# Antibody mutations against a Hymenobacter DUF4189 domain-containing protein

Target, the DUF4189 domain-containing protein from Hymenobacter: MKAFLFLAAFILFPLAKSNAQTAAYLCSQTGAYGYCYGNSNVNGCAYNMCVKYGGTSPYSVFSTSSKGYGALVVGTGSNGVRVIGASGGYSSGADAVNRAKNECISRGGQNIYVADTWNDQN

Starting antibody Fv, numbered sequentially along each chain: VH: QVQLVQSGAEVKKPGASVKVSCKASGFTLAFSLLHWVRQAPGQRLEWMGWIHPYDGETIYDAKFQGRVTITRDTSASTAYMELSSLRSEDTAVYYCAREMPGIFGSGVWGQGTLVTVSS VL: DIVMTQSPDSLAVSLGERATINCKSSQSLYLSNYGQNFLAWYQQKPGQPPKLLIYWASNRFSGVPDRFSGSGSGTDFTLTISSLQAEDVAVYYCKQDTDTSTFGGGTKVEIK

Here is the predicted structure of the unmutated complex.
């Protein structure tokens, strides 16, 4: 029962985030997450990606208007709960990864891994 | 380490059923959208269907609707694909694949399971 | 149902030269609520499962060499190998993932 009604019928996106270049969303209830970068509606994109993967109540974990290198790090917290850390707008990929790792760890993430990196210059 | 390990090769007679297992390690199966894909010898990849991670609902390609059943047992970290009423043209390697979270690409694939259907 | 058409069926390219593979869908793969094209490219070598190369039409997956690039939007997509290496001999597939999934017919790439 994917998502056609969720894609077409819901206007739940915060209008105040029209300038974002990167966004990441997490659903604590299901552990689903989504992220998008470098498009005209990264918040809507990230939200919808989270829903596609099983997110029933996505919330924003990260948003930035800065172009540059970014990363997404995934981990597991207590009781198997999914945790993510994200970064964007960095001048180097290594710094973006280190920031995303630190964000994931600070939120309780263990057994972390880098899920994606990008260079958002557009 | 993230991986998918499939059950071993099977030989079946026409009219029988086969159930291929796909065991996940290094990630939580309940949060993973899984695809099943097959490939007959010398032929192209054929998508069979997927199982939704949250509610266990399935979508099948029309070609397999009515013969394929995809299930999962999250407590055993294992997904299953059962294909019934086997014919010789069902001889193929069957793969399970995990769709990567946040993108729509399958970045983790099982090693494949050869199913041979012969009289 | 979305039909995916790849061309050519096979391609022979000299080592170090450019290989170009085309993929066309019967419907647009661009979903405006995502701002993305739901098209991926896979490489499959003999006896191995497929490997993901490109997602969202143009984004390289982790570990994929820079010589692989994807382009296109809507219904017309291209995979380019800028300088073919011996290890790139494989069959290449495009795949759409809008709601169901559909593979293209594949393109076999060989050294000329």
């Amino acid at each position: 029962m994917k998502a056609f009604l969720f894609l077409a019928a819901f206007i739940l996106f915060p209008l105040a985030k029209s300038n974002a270049q990167t966004a990441a969303y997490l659903c604590s209830q299901t552990g689903a997450y989504g992220y998008c970068y470098g498009n005209s509606n990264v918040n809507g994109c990230a939200y919808n990606m989270c829903v596609k993967y099983g997110g029933t109540s996505p919330y924003s974990v990260f948003s930035t208007s800065s172009k540059g290198y970014g990363a997404l790090v995934v981990g597991t917290g207590s009781n198997g709960v999914r945790v993510i850390g994200a970064s964007g707008g960095y001048s180097s990929g290594a710094d973006a990864v280190n920031r995303a790792k630190n964000e994931c760890i600070s939120r309780g993430g263990q057994n972390i891994y880098v899920a994606d990196t990008w260079n958002d210059q557009n | 380490q993230v991986q998918l390990v499939q059950s071993g090769a099977e030989v079946k007679k026409p009219g029988a059923s086969v159930k291929v297992s796909c065991k996940a390690s290094g990630f939580t199966l309940a949060f993973s959208l899984l695809h099943w894909v097959r490939q007959a010898p010398g032929q192209r990849l054929e998508w069979m269907g997927w199982i939704h991670p949250y509610d266990g609902e399935t979508i099948y390609d029309a070609k397999f609707q009515g013969r394929v059943t995809i299930t999962r047992d999250t407590s055993a970290s294992t997904a299953y694909m059962e294909l019934s009423s086997l014919r010789s043209e069902d001889t193929a390697v069957y793969y399970c694949a995990r769709e990567m979270p946040g993108i729509f690409g399958s970045g983790v694939w099982g090693q494949g399971t050869l199913v041979t259907v012969s009289s | 149902d979305i039909v995916m058409t790849q061309s050519p069926d096979s391609l022979a390219v000299s080592l170090g030269e450019r290989a170009t593979i085309n993929c066309k869908s019967s419907q647009s793969l661009y979903l405006s609520n995502y701002g993305q094209n739901f098209l991926a490219w896979y490489q499959q070598k003999p006896g191995q499962p497929p490997k993901l190369l490109i997602y969202w039409a143009s984004n390289r997956f982790s570990g994929v060499p820079d010589r692989f690039s994807g382009s296109g939007s809507g219904t017309d997509f291209t995979l380019t190998i800028s300088s073919l290496q011996a290890e790139d001999v494989a069959v290449y597939y495009c795949k759409q993932d809008t709601d169901t999934s559909t593979f293209g017919g594949g393109t076999k790439v060989e050294i000329k």

All structures and binding changes here are computed predictions, not experimental observations.

1. Light-chain Asp97, in CDR-L3, only grazes the target's Lys52. What does D97P do to the starting design, which serves as the parent? Prediction: The mutation is damaging. The model cannot place this design on the target with confidence, so its contacts are unknown. Proline removes a negative charge near the lysine and restricts the loop's backbone, and either could matter. The parent stays.

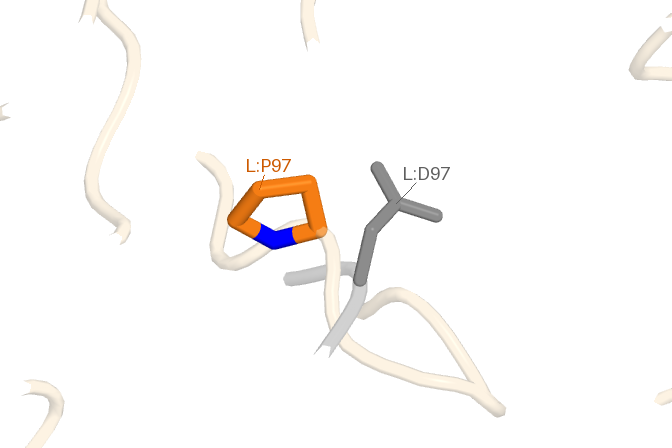
Light-chain D97P, with the old side chain gray and the new one orange; target residues, blue in the close-ups, are too distant to appear here. The close-ups each come from a single predicted structure, whose polar contacts are dashed; the text follows the consensus of the predictions, so the two can differ.

2. Heavy-chain Leu33, in CDR-H1, rests against the target's Tyr53. Light-chain Tyr34, in CDR-L1, lies on the target's Asn48 and Met49 and has a backbone hydrogen bond to Asn39. How does heavy-chain L33F with light-chain Y34S fare? Prediction: The modelled interaction gets much weaker, and no reliable binding arrangement emerges. Phenylalanine may crowd Tyr53, while serine is too small to cover the helix as tyrosine does. The two effects cannot be separated, and neither mutation is kept.

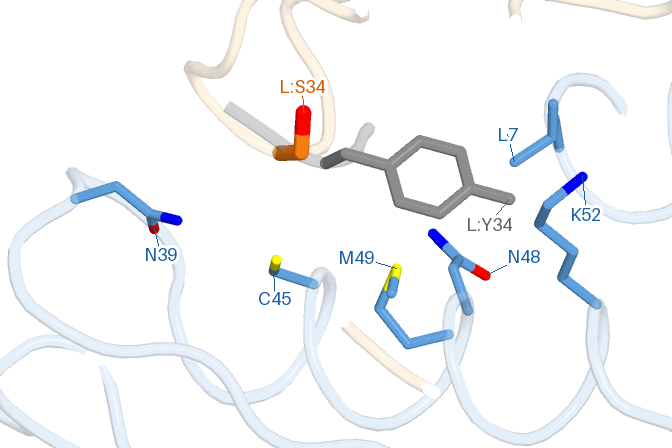
Light-chain Y34S, overlaid on the parent complex, with target Asn39, Cys45, Asn48, Met49 and Lys52 among the residues drawn.

3. Light-chain Asn59, in CDR-L2, hydrogen-bonds to Tyr37 on a target strand. What follows from N59R? Prediction: The mutation is advantageous. Arginine hydrogen-bonds to the backbone of Tyr37 and also lies against that residue, so its length probably lets it supply both a polar tip and a packing surface. The heavy chain gains contacts too: Leu33 with the target's Lys52, His52 with the backbone of Gly54, and Phe104 with Tyr53. This design becomes the parent.

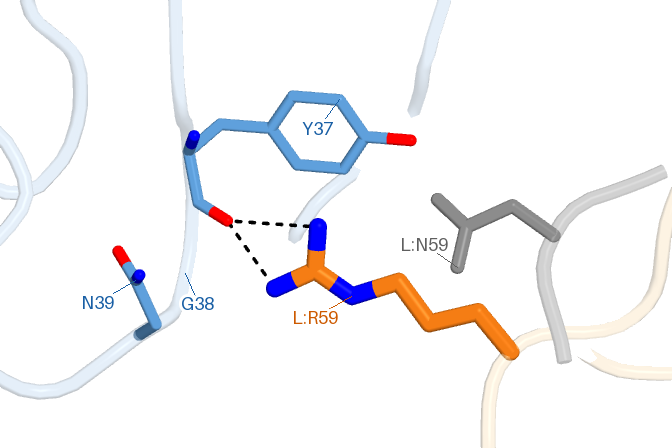
Light-chain N59R beside target Tyr37, Gly38 and Asn39.

4. Heavy-chain Thr28, in CDR-H1, brushes the target's Arg82, and light-chain Tyr30, in CDR-L1, hydrogen-bonds to the target's Ser40. What happens with heavy-chain T28F and light-chain Y30R? Prediction: The pair is severely damaging, leaving the antibody's placement uncertain. Arginine may fail to reproduce the tyrosine's bond to Ser40, or the bulky phenylalanine may fit poorly near Arg82. Without a dependable structure these remain guesses. The parent is unchanged.

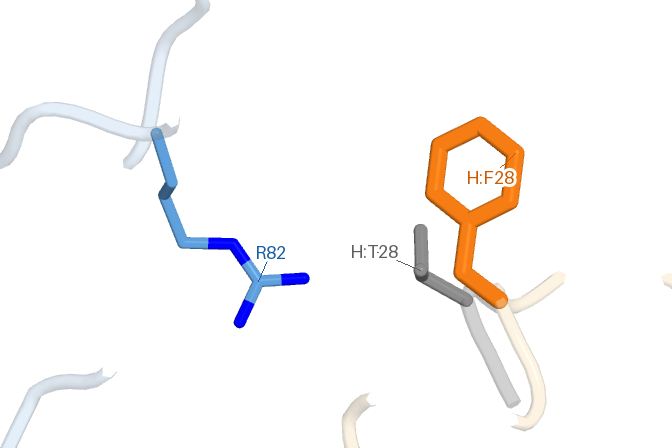
Heavy-chain T28F, overlaid on the parent complex, near target Arg82.

5. Heavy-chain Phe104, in CDR-H3, sits against Met49, Lys52 and Tyr53 of the target helix. What is the effect of adding a hydroxyl through F104Y? Prediction: The modelled interaction gets weaker. Tyrosine still meets Met49 and Lys52, but it loses Tyr53 and makes no new hydrogen bond. A likely explanation is that this largely nonpolar patch offers the hydroxyl no partner to offset its loss of water. Phenylalanine stays.

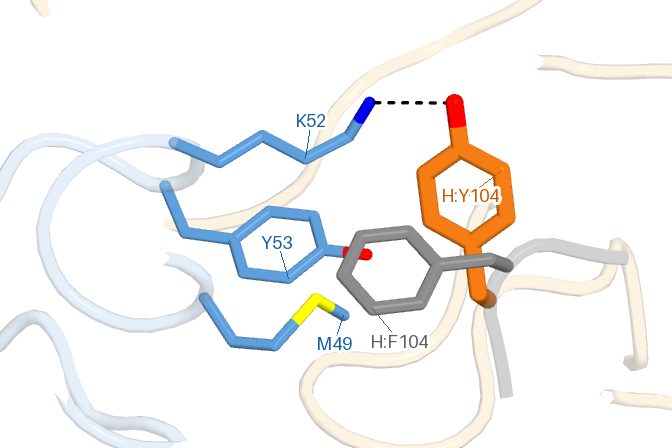
Heavy-chain F104Y with target Met49, Lys52 and Tyr53.

6. Heavy-chain Tyr54, in CDR-H2, leans on the target's Thr30, while heavy-chain Gly102, in CDR-H3, makes only glancing contact with Tyr35, Met49 and Tyr53. What comes of Y54L/G102A? Prediction: The pair is tolerated, with essentially no change. Leucine rests on the target's Gly54 instead of Thr30, and alanine's methyl group meets Tyr35 and Met49. Light-chain Trp56 and Arg59 also pick up contacts with the target's Asn39. The contacts do not explain why these additions bring no net benefit. The parent is retained.

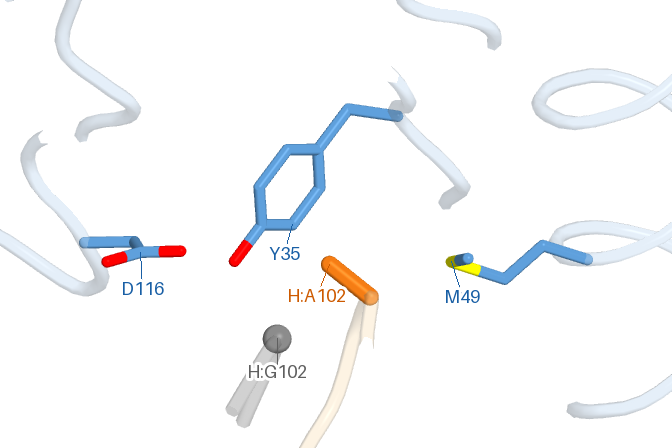
Heavy-chain G102A with target Tyr35, Met49 and Asp116.

7. Heavy-chain Leu33 lies against the target's Lys52 and Tyr53. Heavy-chain Glu99, in CDR-H3, forms a salt bridge with that lysine and a hydrogen bond with that tyrosine. How does L33D/E99Y compare with the parent? Prediction: The modelled interaction becomes far weaker, and the antibody shifts on the target. Asp33 touches and hydrogen-bonds to Tyr53, but Tyr99 hardly reaches it, and neither engages Lys52. Contacts are exchanged elsewhere, including the loss of those from light-chain Ser32 to the target's Asn41 and from light-chain Tyr34 to Cys45. Losing both the charge pairing and the nonpolar cover at Lys52 is a plausible cause: an acid at position 33 does not appear to stand in for the one at 99. Both mutations are dropped.

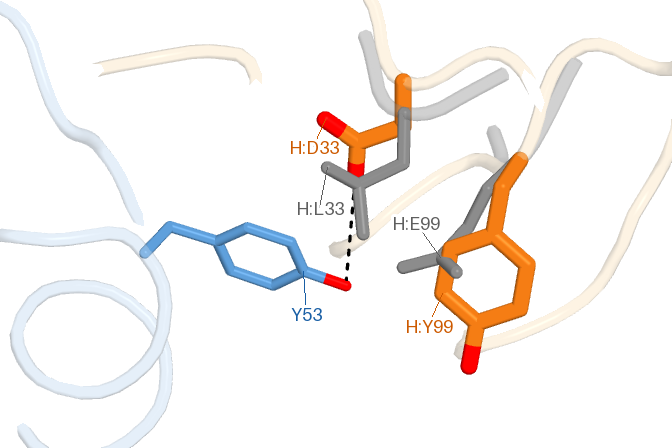
Heavy-chain L33D/E99Y near target Tyr53, with the parent overlaid on the new complex.

8. Heavy-chain Tyr54 contacts the target's Thr30, and heavy-chain Met100, in CDR-H3, scarcely reaches Tyr53. What does Y54L/M100R do? Prediction: The combination is advantageous. Arg100 hydrogen-bonds to the target's Tyr35 and to the backbone of Ala115, while its own backbone bonds to Tyr53. Leu54 again settles on the target's Gly54, and heavy-chain His52 loses its bond to that glycine. Heavy-chain Pro101 gains contact with Met49, and light-chain Gln36 and Arg59 bond to Asn39. Arginine seems the likelier contributor, since it offers hydrogen-bond donors that methionine lacks and Y54L brings no net gain in design 6. Neither is tested alone, however. Both pass into the new parent.

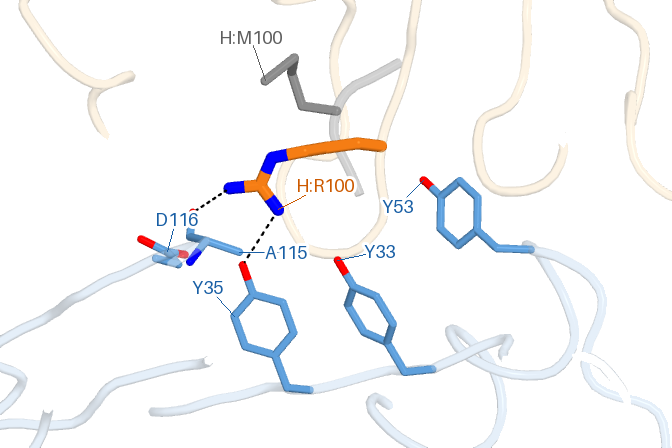
Heavy-chain M100R with target Tyr33, Tyr35, Tyr53, Ala115 and Asp116.

9. Heavy-chain His52, in CDR-H2, hydrogen-bonds to the backbone of the target's Lys52 and touches Tyr53. What is the result of H52N? Prediction: The mutation is tolerated, leaving the modelled interaction about the same. The smaller asparagine only skims the target's Lys52, Tyr53 and Gly54, and light-chain Arg59 loses its bond to Asn39. This suggests that the histidine's contacts add little here. The parent keeps His52.

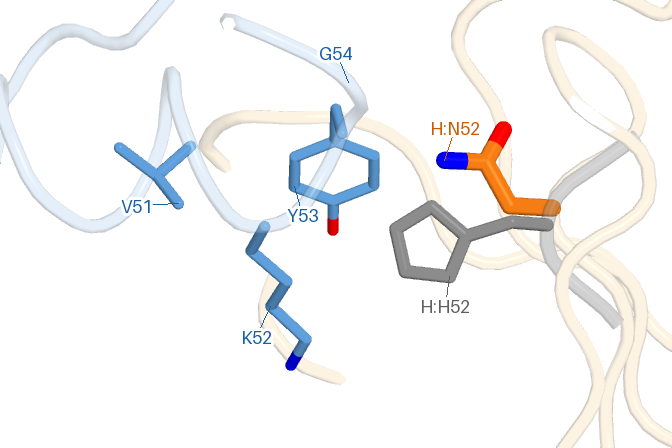
Heavy-chain H52N beside target Val51, Lys52, Tyr53 and Gly54.

10. Heavy-chain Phe104 covers the target's Met49, Lys52 and Tyr53. Light-chain Arg59 lies along the target's Tyr37 and hydrogen-bonds to its backbone and to Asn39. What happens with heavy-chain F104H and light-chain R59E? Prediction: The pair is strongly damaging. His104 keeps Met49 and Lys52 and hydrogen-bonds to the lysine, but loses Tyr53. Glu59 has no persistent contact with the target, probably because a carboxylate cannot donate hydrogen bonds as arginine does. Light-chain Tyr30 and Asn33 also lose their bonds to the target's Ser40 and Cys45. The more polar ring and the reversed charge may both contribute, and neither is carried forward.

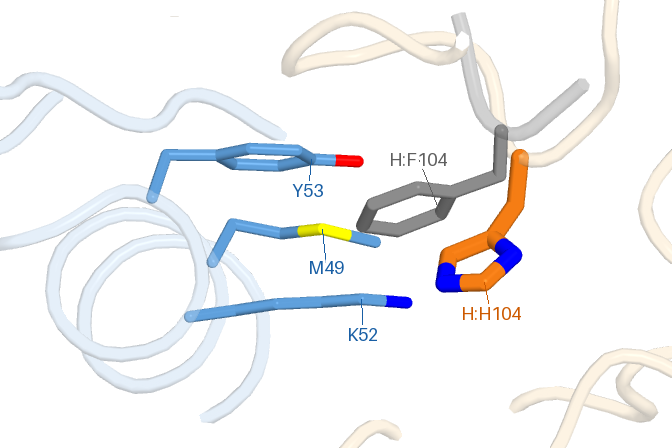
Heavy-chain F104H with target Met49, Lys52 and Tyr53.

11. Light-chain Tyr55, a framework residue, now just brushes the target's Tyr37, and light-chain Asp97 has no lasting target contact. What does Y55L/D97N change? Prediction: The modelled interaction gets weaker. Leu55 makes no consistent contact, and Asn97 only grazes the target's Lys52. Heavy-chain Pro101 and light-chain Trp56 come away from Met49, and light-chain Asn33 no longer rests on Asn48. The mutated residues' own contacts explain little, so they may act indirectly by supporting neighbouring loops. As in design 1, a negative charge near Lys52 is also removed. The parent stands.

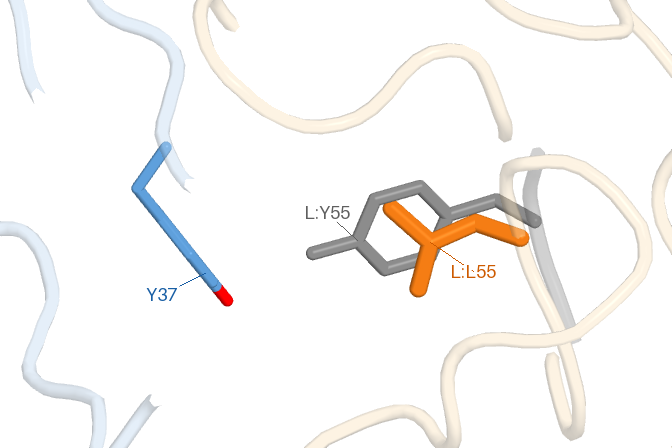
Light-chain Y55L near target Tyr37.

12. Heavy-chain His52 contacts the target's Lys52 backbone and Tyr53, while light-chain Arg59 engages Tyr37 and Asn39. How does heavy-chain H52N fare alongside the reversion light-chain R59N? Prediction: This design is severely damaging to the modelled interaction. Both asparagines make only faint contact. Light-chain Tyr55 and Trp56 gain contacts with the target's Tyr37 and Cys36, but light-chain Tyr30 and Asn33 lose their bonds to Ser40 and Cys45, and heavy-chain Pro101 leaves Met49. Because H52N alone is tolerated in this parent, the loss points to R59N. Arginine's reach to the strand may help hold the light chain in position. The parent is kept.

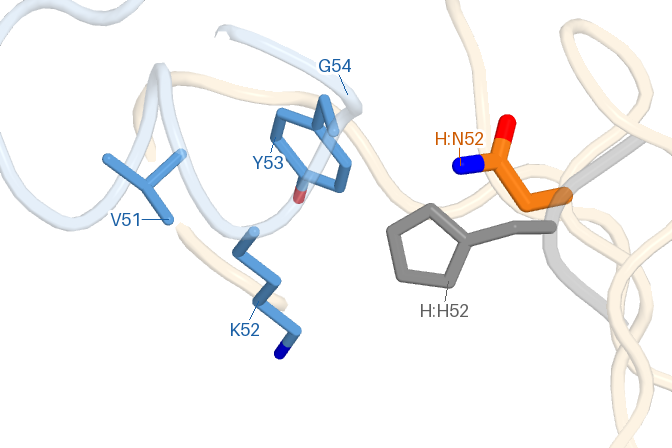
Heavy-chain H52N with target Val51, Lys52, Tyr53 and Gly54.

13. Light-chain Ser32, in CDR-L1, hydrogen-bonds through its backbone to Asn41 in a target loop. What is the effect of S32P? Prediction: The mutation is tolerated, with no appreciable change. Proline preserves the backbone bond, which suggests that the serine hydroxyl is dispensable and that the loop can accommodate a ring here. The parent retains serine.

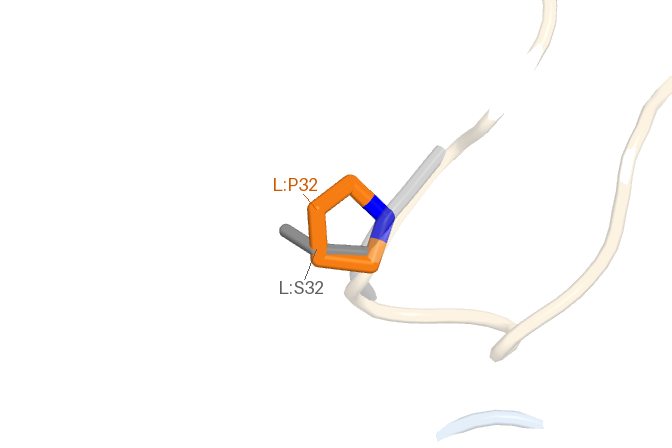
Light-chain S32P, with the parent overlaid on the new complex and no target residue near enough to be drawn.

14. Heavy-chain His52 bonds to the target's Lys52 backbone and touches Tyr53, while heavy-chain Asp55, also in CDR-H2, has no stable target contact. What follows from H52N/D55N? Prediction: The modelled interaction gets stronger. Asn52 now hydrogen-bonds to the backbone of the target's Tyr53, and Asn55 lightly touches Gly54. Heavy-chain Arg100 gains a salt bridge with the target's Asp116, although heavy-chain Phe104 loses Tyr53. Since H52N alone changes little, the gain seems to need D55N, either by itself or in combination. Removing the charge may let the loop settle against the backbone carbonyls at the end of the helix. This design becomes the parent.

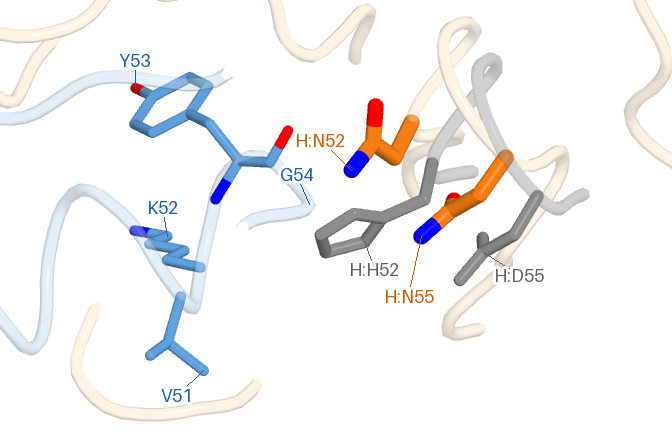
Heavy-chain H52N/D55N beside target Val51, Lys52, Tyr53 and Gly54.

15. Heavy-chain Arg100 hydrogen-bonds to the target's Tyr35, Tyr53 and Ala115 and pairs with Asp116. Light-chain Gly35, in CDR-L1, skims the target's Asn39, Ser40 and Asn41. What comes of heavy-chain R100V with light-chain G35Q? Prediction: The modelled interaction gets much weaker. Valine, short and nonpolar, retains only slight contact with Tyr53. Gln35 bonds to Ser40, but light-chain Tyr30 loses its own bond there. The target's Lys52 also loses both heavy-chain Leu33 and the salt bridge from heavy-chain Glu99. Dismantling the arginine's network is a likely cause, though replacing glycine may also strain CDR-L1. Neither mutation is kept.

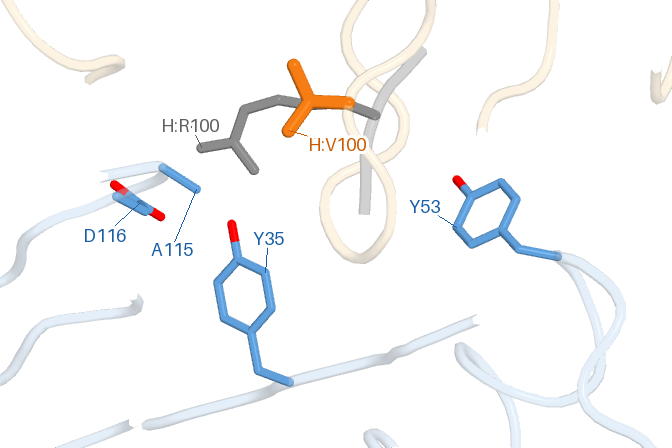
Heavy-chain R100V with target Tyr35, Tyr53, Ala115 and Asp116.

The best design overall is design 14, which carries heavy-chain H52N/Y54L/D55N/M100R and light-chain N59R. Its interface is modelled with confidence, and its predicted interaction is far stronger than that of the starting design.

Final sequence: VH: QVQLVQSGAEVKKPGASVKVSCKASGFTLAFSLLHWVRQAPGQRLEWMGWINPLNGETIYDAKFQGRVTITRDTSASTAYMELSSLRSEDTAVYYCARERPGIFGSGVWGQGTLVTVSS VL: DIVMTQSPDSLAVSLGERATINCKSSQSLYLSNYGQNFLAWYQQKPGQPPKLLIYWASRRFSGVPDRFSGSGSGTDFTLTISSLQAEDVAVYYCKQDTDTSTFGGGTKVEIK

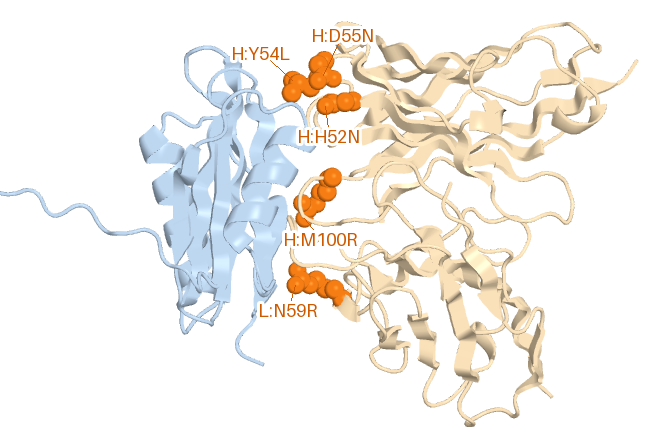
The whole final complex, with the target pale blue, the antibody pale orange and the side chains that differ from the start as orange spheres.

On this target, the predictions favor a binder that covers the helix from Cys45 to Tyr53 and reaches the nearby strands with long hydrogen-bond donors. Arginine suits light-chain position 59, against the target's Tyr37, and heavy-chain position 100, where it meets Tyr35, Ala115 and Asp116.

Along the helix, the favored design keeps an acid, heavy-chain Glu99, paired with the target's Lys52. Nonpolar and aromatic side chains cover the surrounding surface: heavy-chain Leu33, Pro101 and Phe104, and light-chain Tyr34 and Trp56. Neutral amides at heavy-chain positions 52 and 55 are favored together at the helix's end. Light-chain Tyr30 and the CDR-L1 backbone hold the target loop from Asn39 to Asn41, with some freedom of side chain at light-chain position 32.

The predictions argue against tyrosine at heavy-chain position 104, proline at light-chain position 97, and a return to asparagine at light-chain position 59. They also disfavor designs that put an acid at light-chain position 59, shrink heavy-chain Arg100 or light-chain Tyr34, or replace heavy-chain Leu33 or Glu99, though that evidence comes from paired mutations. A new hydrogen bond is no guarantee of stronger predicted binding, especially when established contacts are lost along the way.